Designing a minibinder against arsenate reductase

The target is arsenate reductase from Actinomycetes.

Target sequence: MEIWINPACSKCRGAISLLDAEGAQYTVRRYLEDVPTEDEIQDVLERLGLEPWDITRTQEAVAKELDLKSWARDAGSRGRWIKALAEHPKLIQRPIITADDGTAVVARTEEAVRDALTRM

Starting binder sequence: SEVEREVREIREIFAALYIALKWLKKNAERHRALVDAFRDRRRLSVRRFKEILAGRGEGGEEEKARRLRELRRELRELLAEVIALVRLVA

Predicted structure:
């Protein structure tokens, strides 16, 4: 189990607290410092069962600077979105927990964190 | 329960697929398009799995179990295709 976190995010701290309370073993990825590659982002999206725009924080200033609202959201555009997430990791929604069954969750609720625990 | 059994079996198939497809991505460059299609089918199956578990749709636990059985059968077919490619490449 790995968790992608920003320590400044309350949802990330909440997820860590619950994992610790349940005695889970996990590794931490500080994705703003240890920036994921395009390949790693694609792997996580496949584990999530999602598209890159599903995990993009469109409220970020950089999202407005790139005008992400105007970008196509289709298979042909997928690579462009993944590149944007790798170049601007602040865009990546967090926390993300990867599970041992090769799936993942965006763990912003207690329910989502507990779901990840059932996959261990 | 039947739902719990199906969920466990589906998760085992997802894990097997993940390992095999990761190996194929590294080792089967000449089959990249096919490997990419397999990865996309797995990704969409993960989405479908989560939708079934969230209870989207009607019919209660029996309908959920039925949808999970359908998904498991489709994933076993995908796994068989992926394993066949692993054997061809290895």
């Amino acid at each position: 189990m790995e968790i992608w976190i920003n320590p400044a995010c309350s949802k990330c701290r909440g997820a860590i607290s619950l994992l610790d309370a349940e005695g889970a073993q996990y590794t931490v990825r500080r994705y703003l410092e240890d920036v994921p590659t395009e390949d790693e982002i694609q792997d996580v999206l496949e584990r999530l069962g999602l598209e890159p725009w599903d995990i993009t924080r469109t409220q970020e200033a950089v999202a407005k600077e790139l005008d992400l609202k105007s970008w196509a959201r289709d298979a042909g555009s997928r690579g462009r979105w993944i590149k944007a997430l790798a170049e601007h990791p602040k865009l990546i929604q967090r926390p993300i927990i990867t599970a041992d069954d090769g799936t993942a969750v965006v763990a912003r609720t207690e329910e989502a964190v507990r779901d990840a625990l059932t996959r261990m | 329960s039947e739902v719990e059994r199906e969920v466990r079996e589906i998760r085992e198939i997802f894990a097997a697929l993940y390992i095999a497809l990761k190996w194929l991505k590294k080792n089967a460059e000449r089959h990249r398009a096919l490997v990419d299609a397999f990865r996309d089918r797995r990704r969409l199956s993960v989405r479908r799995f989560k939708e079934i578990l969230a209870g989207r749709g009607e019919g209660g636990e029996e309908e959920k179990a039925r949808r999970l059985r359908e998904l498991r059968r489709e994933l076993r077919e995908l796994l068989a295709e992926v394993i066949a490619l692993v054997r061809l490449v290895a």

All structures and effects on binding described here are computed, not measured.

What happens if we change the binder's R to E at position 43, in helix 2?

Prediction: Computed binding goes down sharply. Binder R43 lies against target E46 and G49 and forms a salt bridge with E51, although target R78 is also close. The variant cannot be placed reliably on the target, plausibly because the substitution puts a negative charge beside two acidic residues. The starting design remains the parent sequence, on which the next trial is built.

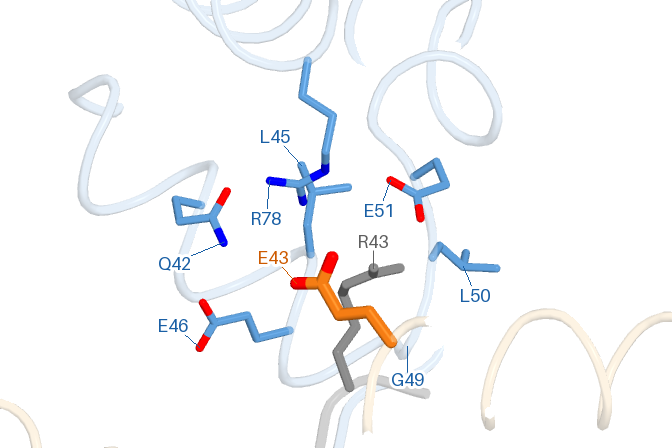
R to E at position 43, with the old side chain gray, the new one orange, and target residues, including E46, E51 and R78, blue. In every panel, a dashed line is a polar contact in that particular model; the text counts only contacts that most of the models share.

What if we combine R to W at position 11, A to D at 15, R to K at 47 and K to R at 50?

Prediction: The modelled interface deteriorates badly, and the set is dropped. In the parent sequence, binder R11 and A15 both contact target D101, while binder R47 and K50 hydrogen-bond to the target backbone. Removing a positive partner of D101 while adding an acid beside it could be costly, but with no dependable structure for the variant, no single substitution can be blamed.

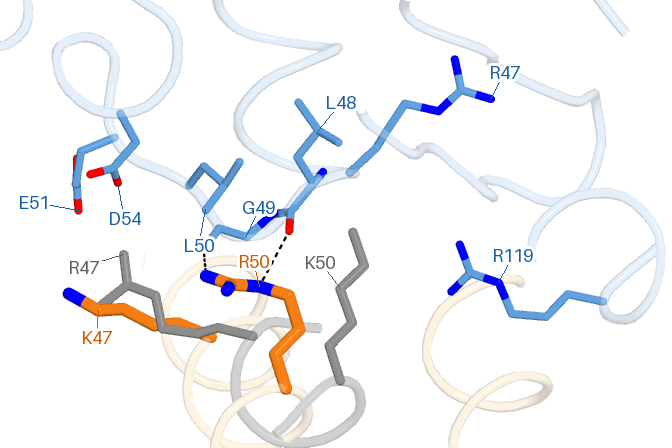
K to R at position 50 and R to K at 47, with target L48, G49 and R119.

How does K to N at position 50, in helix 2, fare?

Prediction: The modelled interaction gets stronger. The lysine hydrogen-bonds to the backbone of target L48 and A104, but holds its positive charge near target R119. Neutral asparagine hydrogen-bonds to R119 instead, apparently turning a repulsive neighbor into a partner. N50 joins the parent sequence.

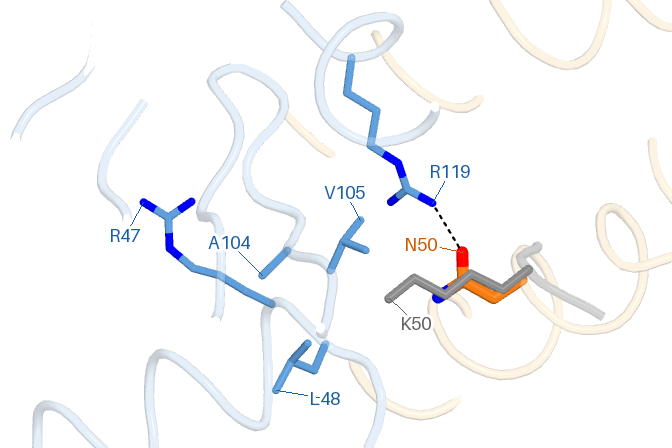
K to N at position 50, with target L48, A104 and R119.

Does one extra methylene matter, as in D to E at position 40?

Prediction: This substitution is expected to enhance affinity. From helix 2, aspartate only grazes target R78, whereas glutamate forms a salt bridge with it. The longer reach seems to outweigh a closer approach to the like charge of target E51. Binder R43 also gains a hydrogen bond to the backbone of target L50. We carry E40 forward.

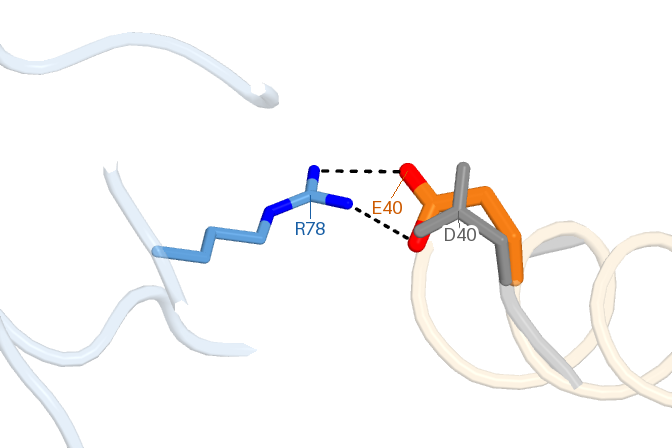
D to E at position 40, with target R78.

What should we expect from F to W at position 14, Y to F at 18, R to N at 42 and N to W at 50?

Prediction: Together they are predicted to impair binding severely. Binder W14 still rests on target T103, but F18, lacking a hydroxyl, loses the hydrogen bonds to target D43 and R47. Binder N42 gives up the bond to the backbone of target G102, and W50 trades hydrogen bonds for packing against target V105, D115 and R119. The combined loss of polar contacts may explain the result, and none of these substitutions is kept.

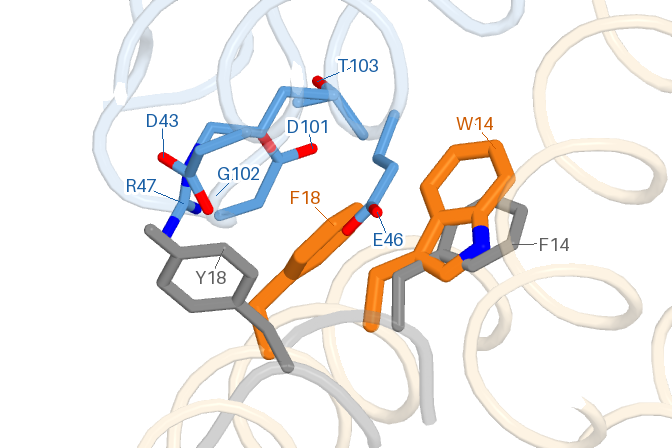
Y to F at position 18 and F to W at 14, with target D43, R47 and T103.

What does E to Q at position 40 do?

Prediction: Computed binding falls steeply, so E40 stays. Glutamine has glutamate's length without its charge, and the salt bridge to target R78 disappears. Contacts also shift elsewhere, with binder R11 leaving target D101 for D115. Taken with the aspartate result, this suggests that position 40 needs both reach and negative charge.

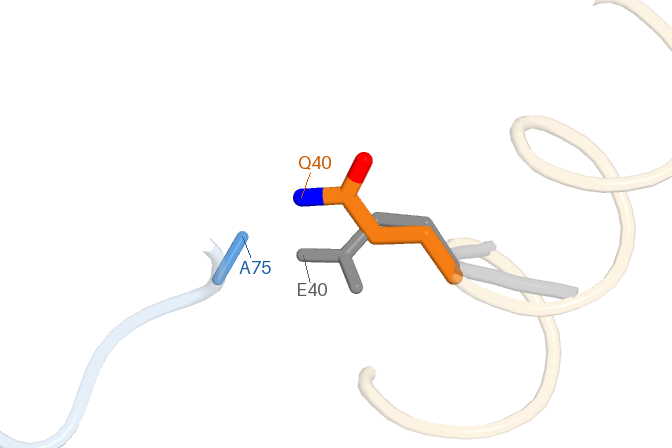
E to Q at position 40, with target A75 and the old binder laid onto the new pose.

How about L to Q at position 53, farther along helix 2?

Prediction: The modelled interaction is essentially unchanged. Leucine only brushes target R119 and glutamine makes no lasting contact, so there seems little to gain or lose here. The parent sequence keeps L53.

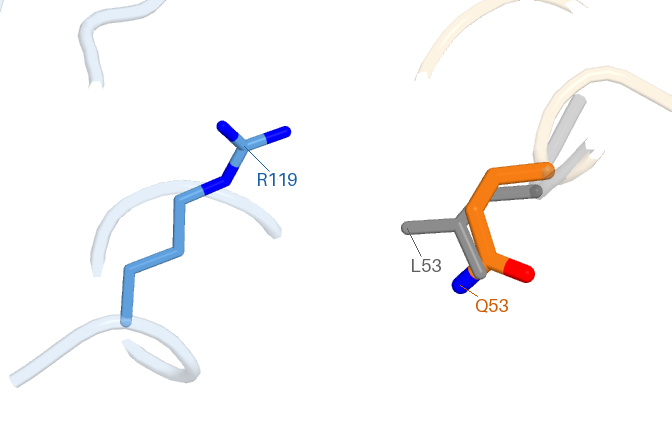
L to Q at position 53, with target R119.

With E40 and N50 in the binder, what does R to E at position 43 do now?

Prediction: It is again expected to reduce affinity greatly. Binder E43 forms a salt bridge with target R78, but binder E40 loses its own bridge to that residue. Arginine's pairing with target E51 also gives way to a negative charge near both E46 and E51. The binder appears to gain repulsion while merely swapping partners for R78, and R43 is retained.

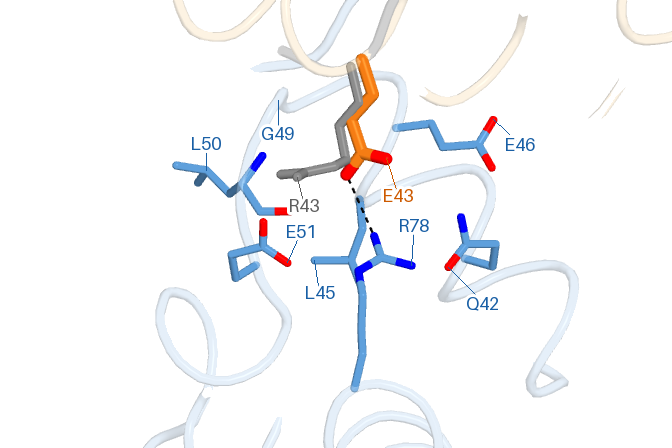
R to E at position 43, with target E46, E51 and R78.

What follows from F to N at position 14, R to K at 43, R to N at 47 and N to Y at 50?

Prediction: The modelled interaction gets much weaker, and the parent sequence stands. The replaced residues supply packing against target T103 and G49, salt bridges to E51 and D54, and hydrogen bonds that include one to R119. No trustworthy binding arrangement emerges for the variant, so we cannot say which substitution matters most.

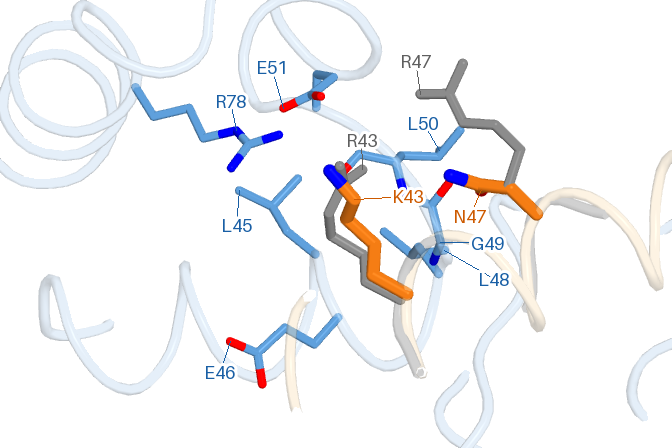
R to K at position 43 and R to N at 47, with target E46, G49 and E51 and the variant laid onto the earlier design's pose.

What about F to S at position 14, in helix 1?

Prediction: Computed binding goes down. The phenyl ring sits against target T103, whereas serine makes only glancing contact with T103 and D101. The small polar side chain probably cannot cover the same surface, even though binder R11 picks up a salt bridge to target D115. We keep F14.

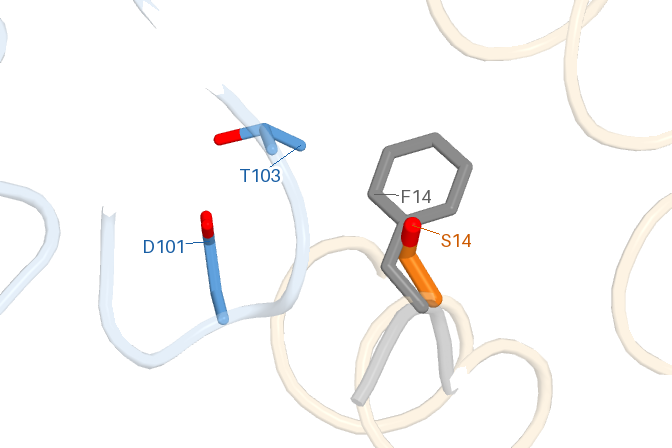
F to S at position 14, with target D101 and T103.

What comes of removing a charge with E to Q at position 12?

Prediction: Computed binding holds about level. Neither side chain at this helix 1 position has a persistent contact with the target, which fits the lack of effect. The parent sequence is left as it is.

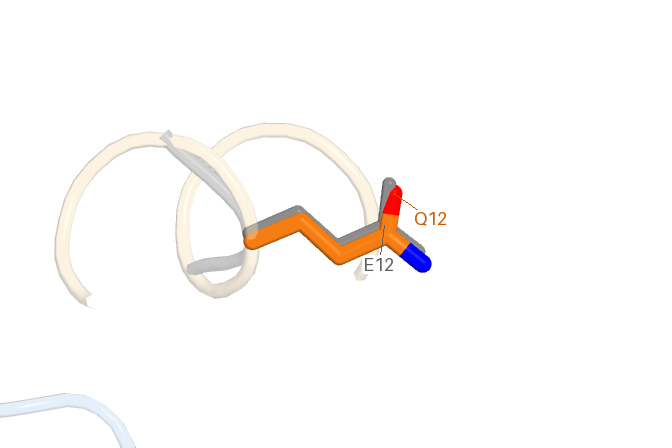
E to Q at position 12, with no target residue close enough to be drawn.

How does the binder respond to V to A at position 46, in helix 2?

Prediction: The modelled interface deteriorates markedly, so V46 remains. Valine fits against target G49 and T103, while alanine hardly reaches the surface. Binder Y18 also loses its packing against target D43, and binder R43 its bond to the backbone of target L50. Valine's branched side chain may fill space beside the glycine and steady the surrounding contacts.

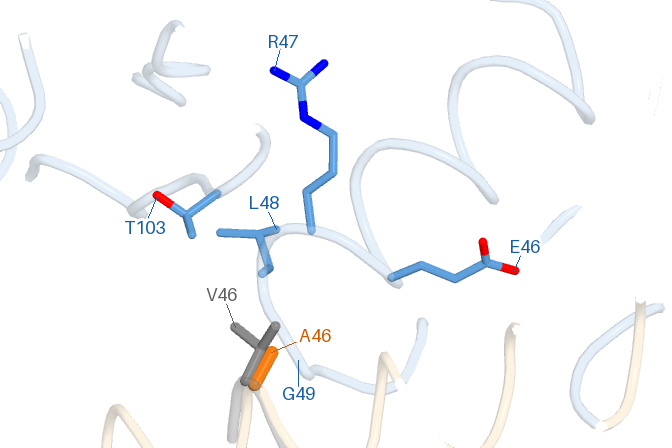
V to A at position 46, with target L48, G49 and T103.

What is the effect of R to M at position 11, in helix 1?

Prediction: The substitution is predicted to impair binding. Arginine forms a salt bridge with target D101 and hydrogen-bonds to the backbone of T118 and R119. Methionine preserves only the packing against R119, suggesting that a long side chain is not enough without the charged, hydrogen-bonding tip. R11 stays.

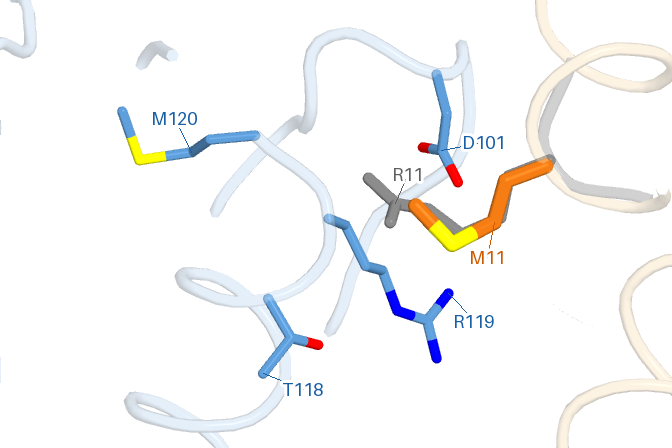
R to M at position 11, with target D101, T118 and R119.

Where do we end up with E to Q at position 12, A to S at 20, K to I at 25 and R to F at 42?

Prediction: The modelled interface improves, and all four enter the parent sequence. In helix 1, positions 12 and 20 have no stable target contact before or after, and I25 loses the lysine's salt bridge to target D39. In helix 2, F42 lies against target E46, replacing arginine's hydrogen bond to the backbone of G102, while binder R43 loses its bond to target L50. The new aromatic packing may offset these losses, but no trial isolates it.

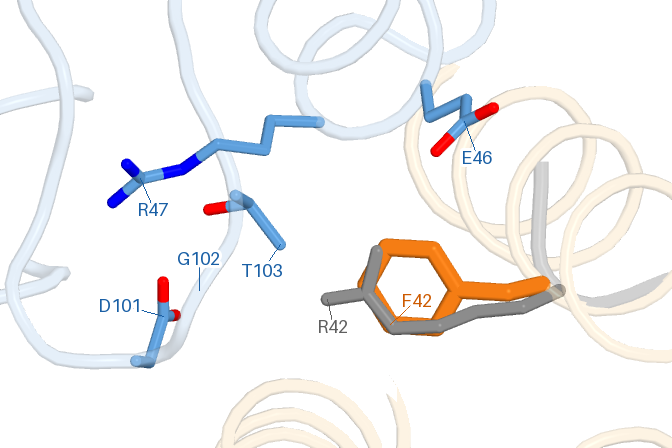
R to F at position 42, with target E46 and G102.

What if we try N to H at position 50?

Prediction: Expected affinity is about the same. Histidine maintains the hydrogen bonds to target R119 and the backbone of L48, and adds some packing against L48. Being polar and mostly uncharged, it seems to do the same job as asparagine, which remains in the parent sequence.

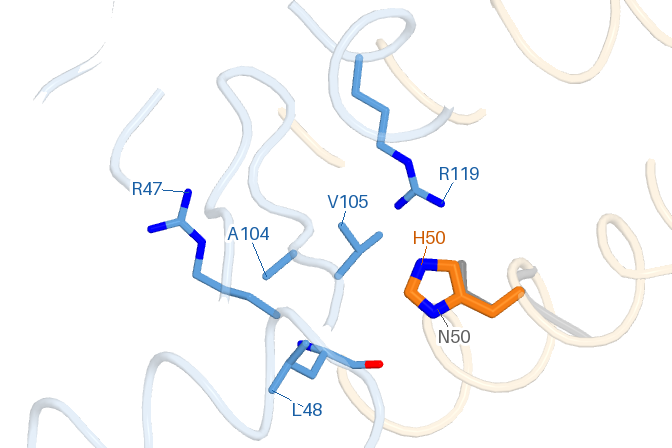
N to H at position 50, with target L48 and R119.

How do R to Q at position 11, A to D at 15, E to Q at 40 and R to S at 47 work together?

Prediction: Computed binding drops a long way, and the set is discarded. The binder sits differently on the target: positions 11 and 15 leave target D101, with Q11 skimming target E111 and D15 pairing with target R114. Binder Q40 and S47 lose their contacts with target R78 and G49, respectively. The new salt bridge apparently cannot make up for all this, though the individual effects cannot be separated.

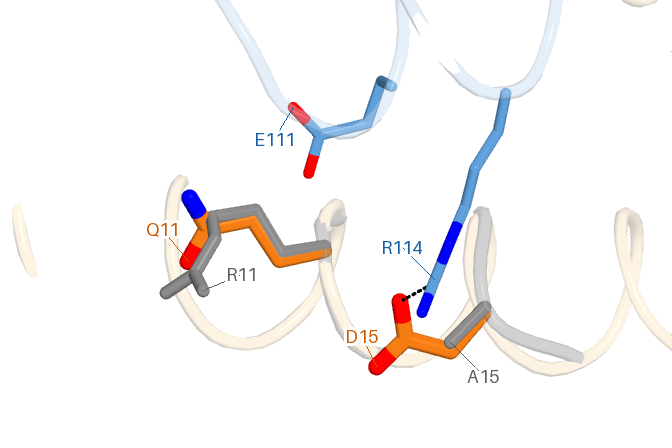
R to Q at position 11 and A to D at 15, with target E111 and R114 and the old binder laid onto the new pose.

What happens with R to Y at position 39, in helix 2?

Prediction: The modelled interaction becomes far weaker. Both side chains lie against target E46, but only arginine forms a salt bridge with it. Binder N50 also loses its hydrogen bond to the backbone of target L48. Charge pairing seems to matter here beyond packing alone, so R39 is kept.

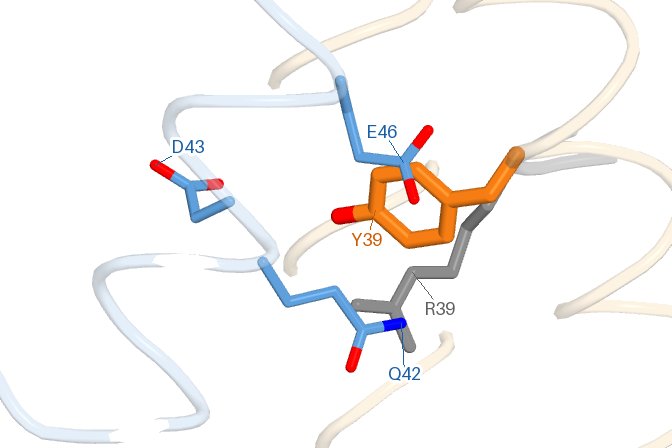
R to Y at position 39, with target Q42, D43 and E46.

The best design overall carries E to Q at position 12, A to S at 20, K to I at 25, D to E at 40, R to F at 42 and K to N at 50. Its computed binding is far better than that of the starting design, and its interface is predicted with confidence.

Final binder sequence: SEVEREVREIRQIFAALYISLKWLIKNAERHRALVDAFRERFRLSVRRFNEILAGRGEGGEEEKARRLRELRRELRELLAEVIALVRLVA

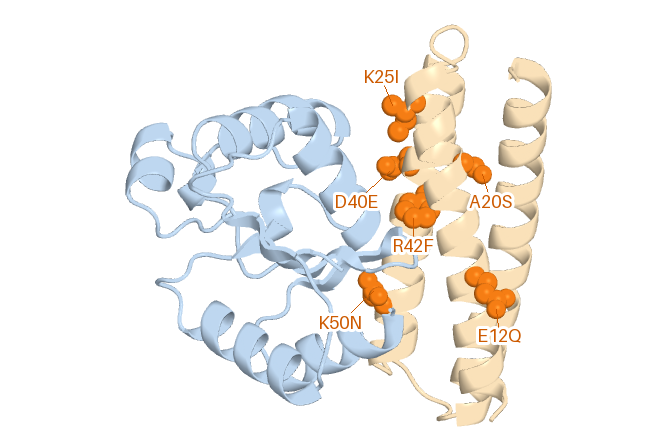
The whole final complex, with the target pale blue, the binder pale orange and the side chains that differ from the start as orange spheres.

So what does this target want from a binder? The predictions favor charges matched to their local partners: arginine at binder positions 11, 39 and 43, facing target D101, E46 and E51, and glutamate at 40, long enough to reach target R78. At position 50, beside target R119, they favor a neutral hydrogen-bonding residue such as asparagine or histidine.

They also favor hydrophobic packing from binder F14 and V46 around target T103 and G49. The best design further places binder A15 against target D101, Y18 against target D43 and R47, F42 against target E46, and its own R47 against target G49, although none of these is tested alone. Binder positions 12 and 53 tolerate glutamine.

The changes to avoid, by these predictions, are an acid at 43, loss of charge at 11, 39 or 40, and small side chains at 14 or 46.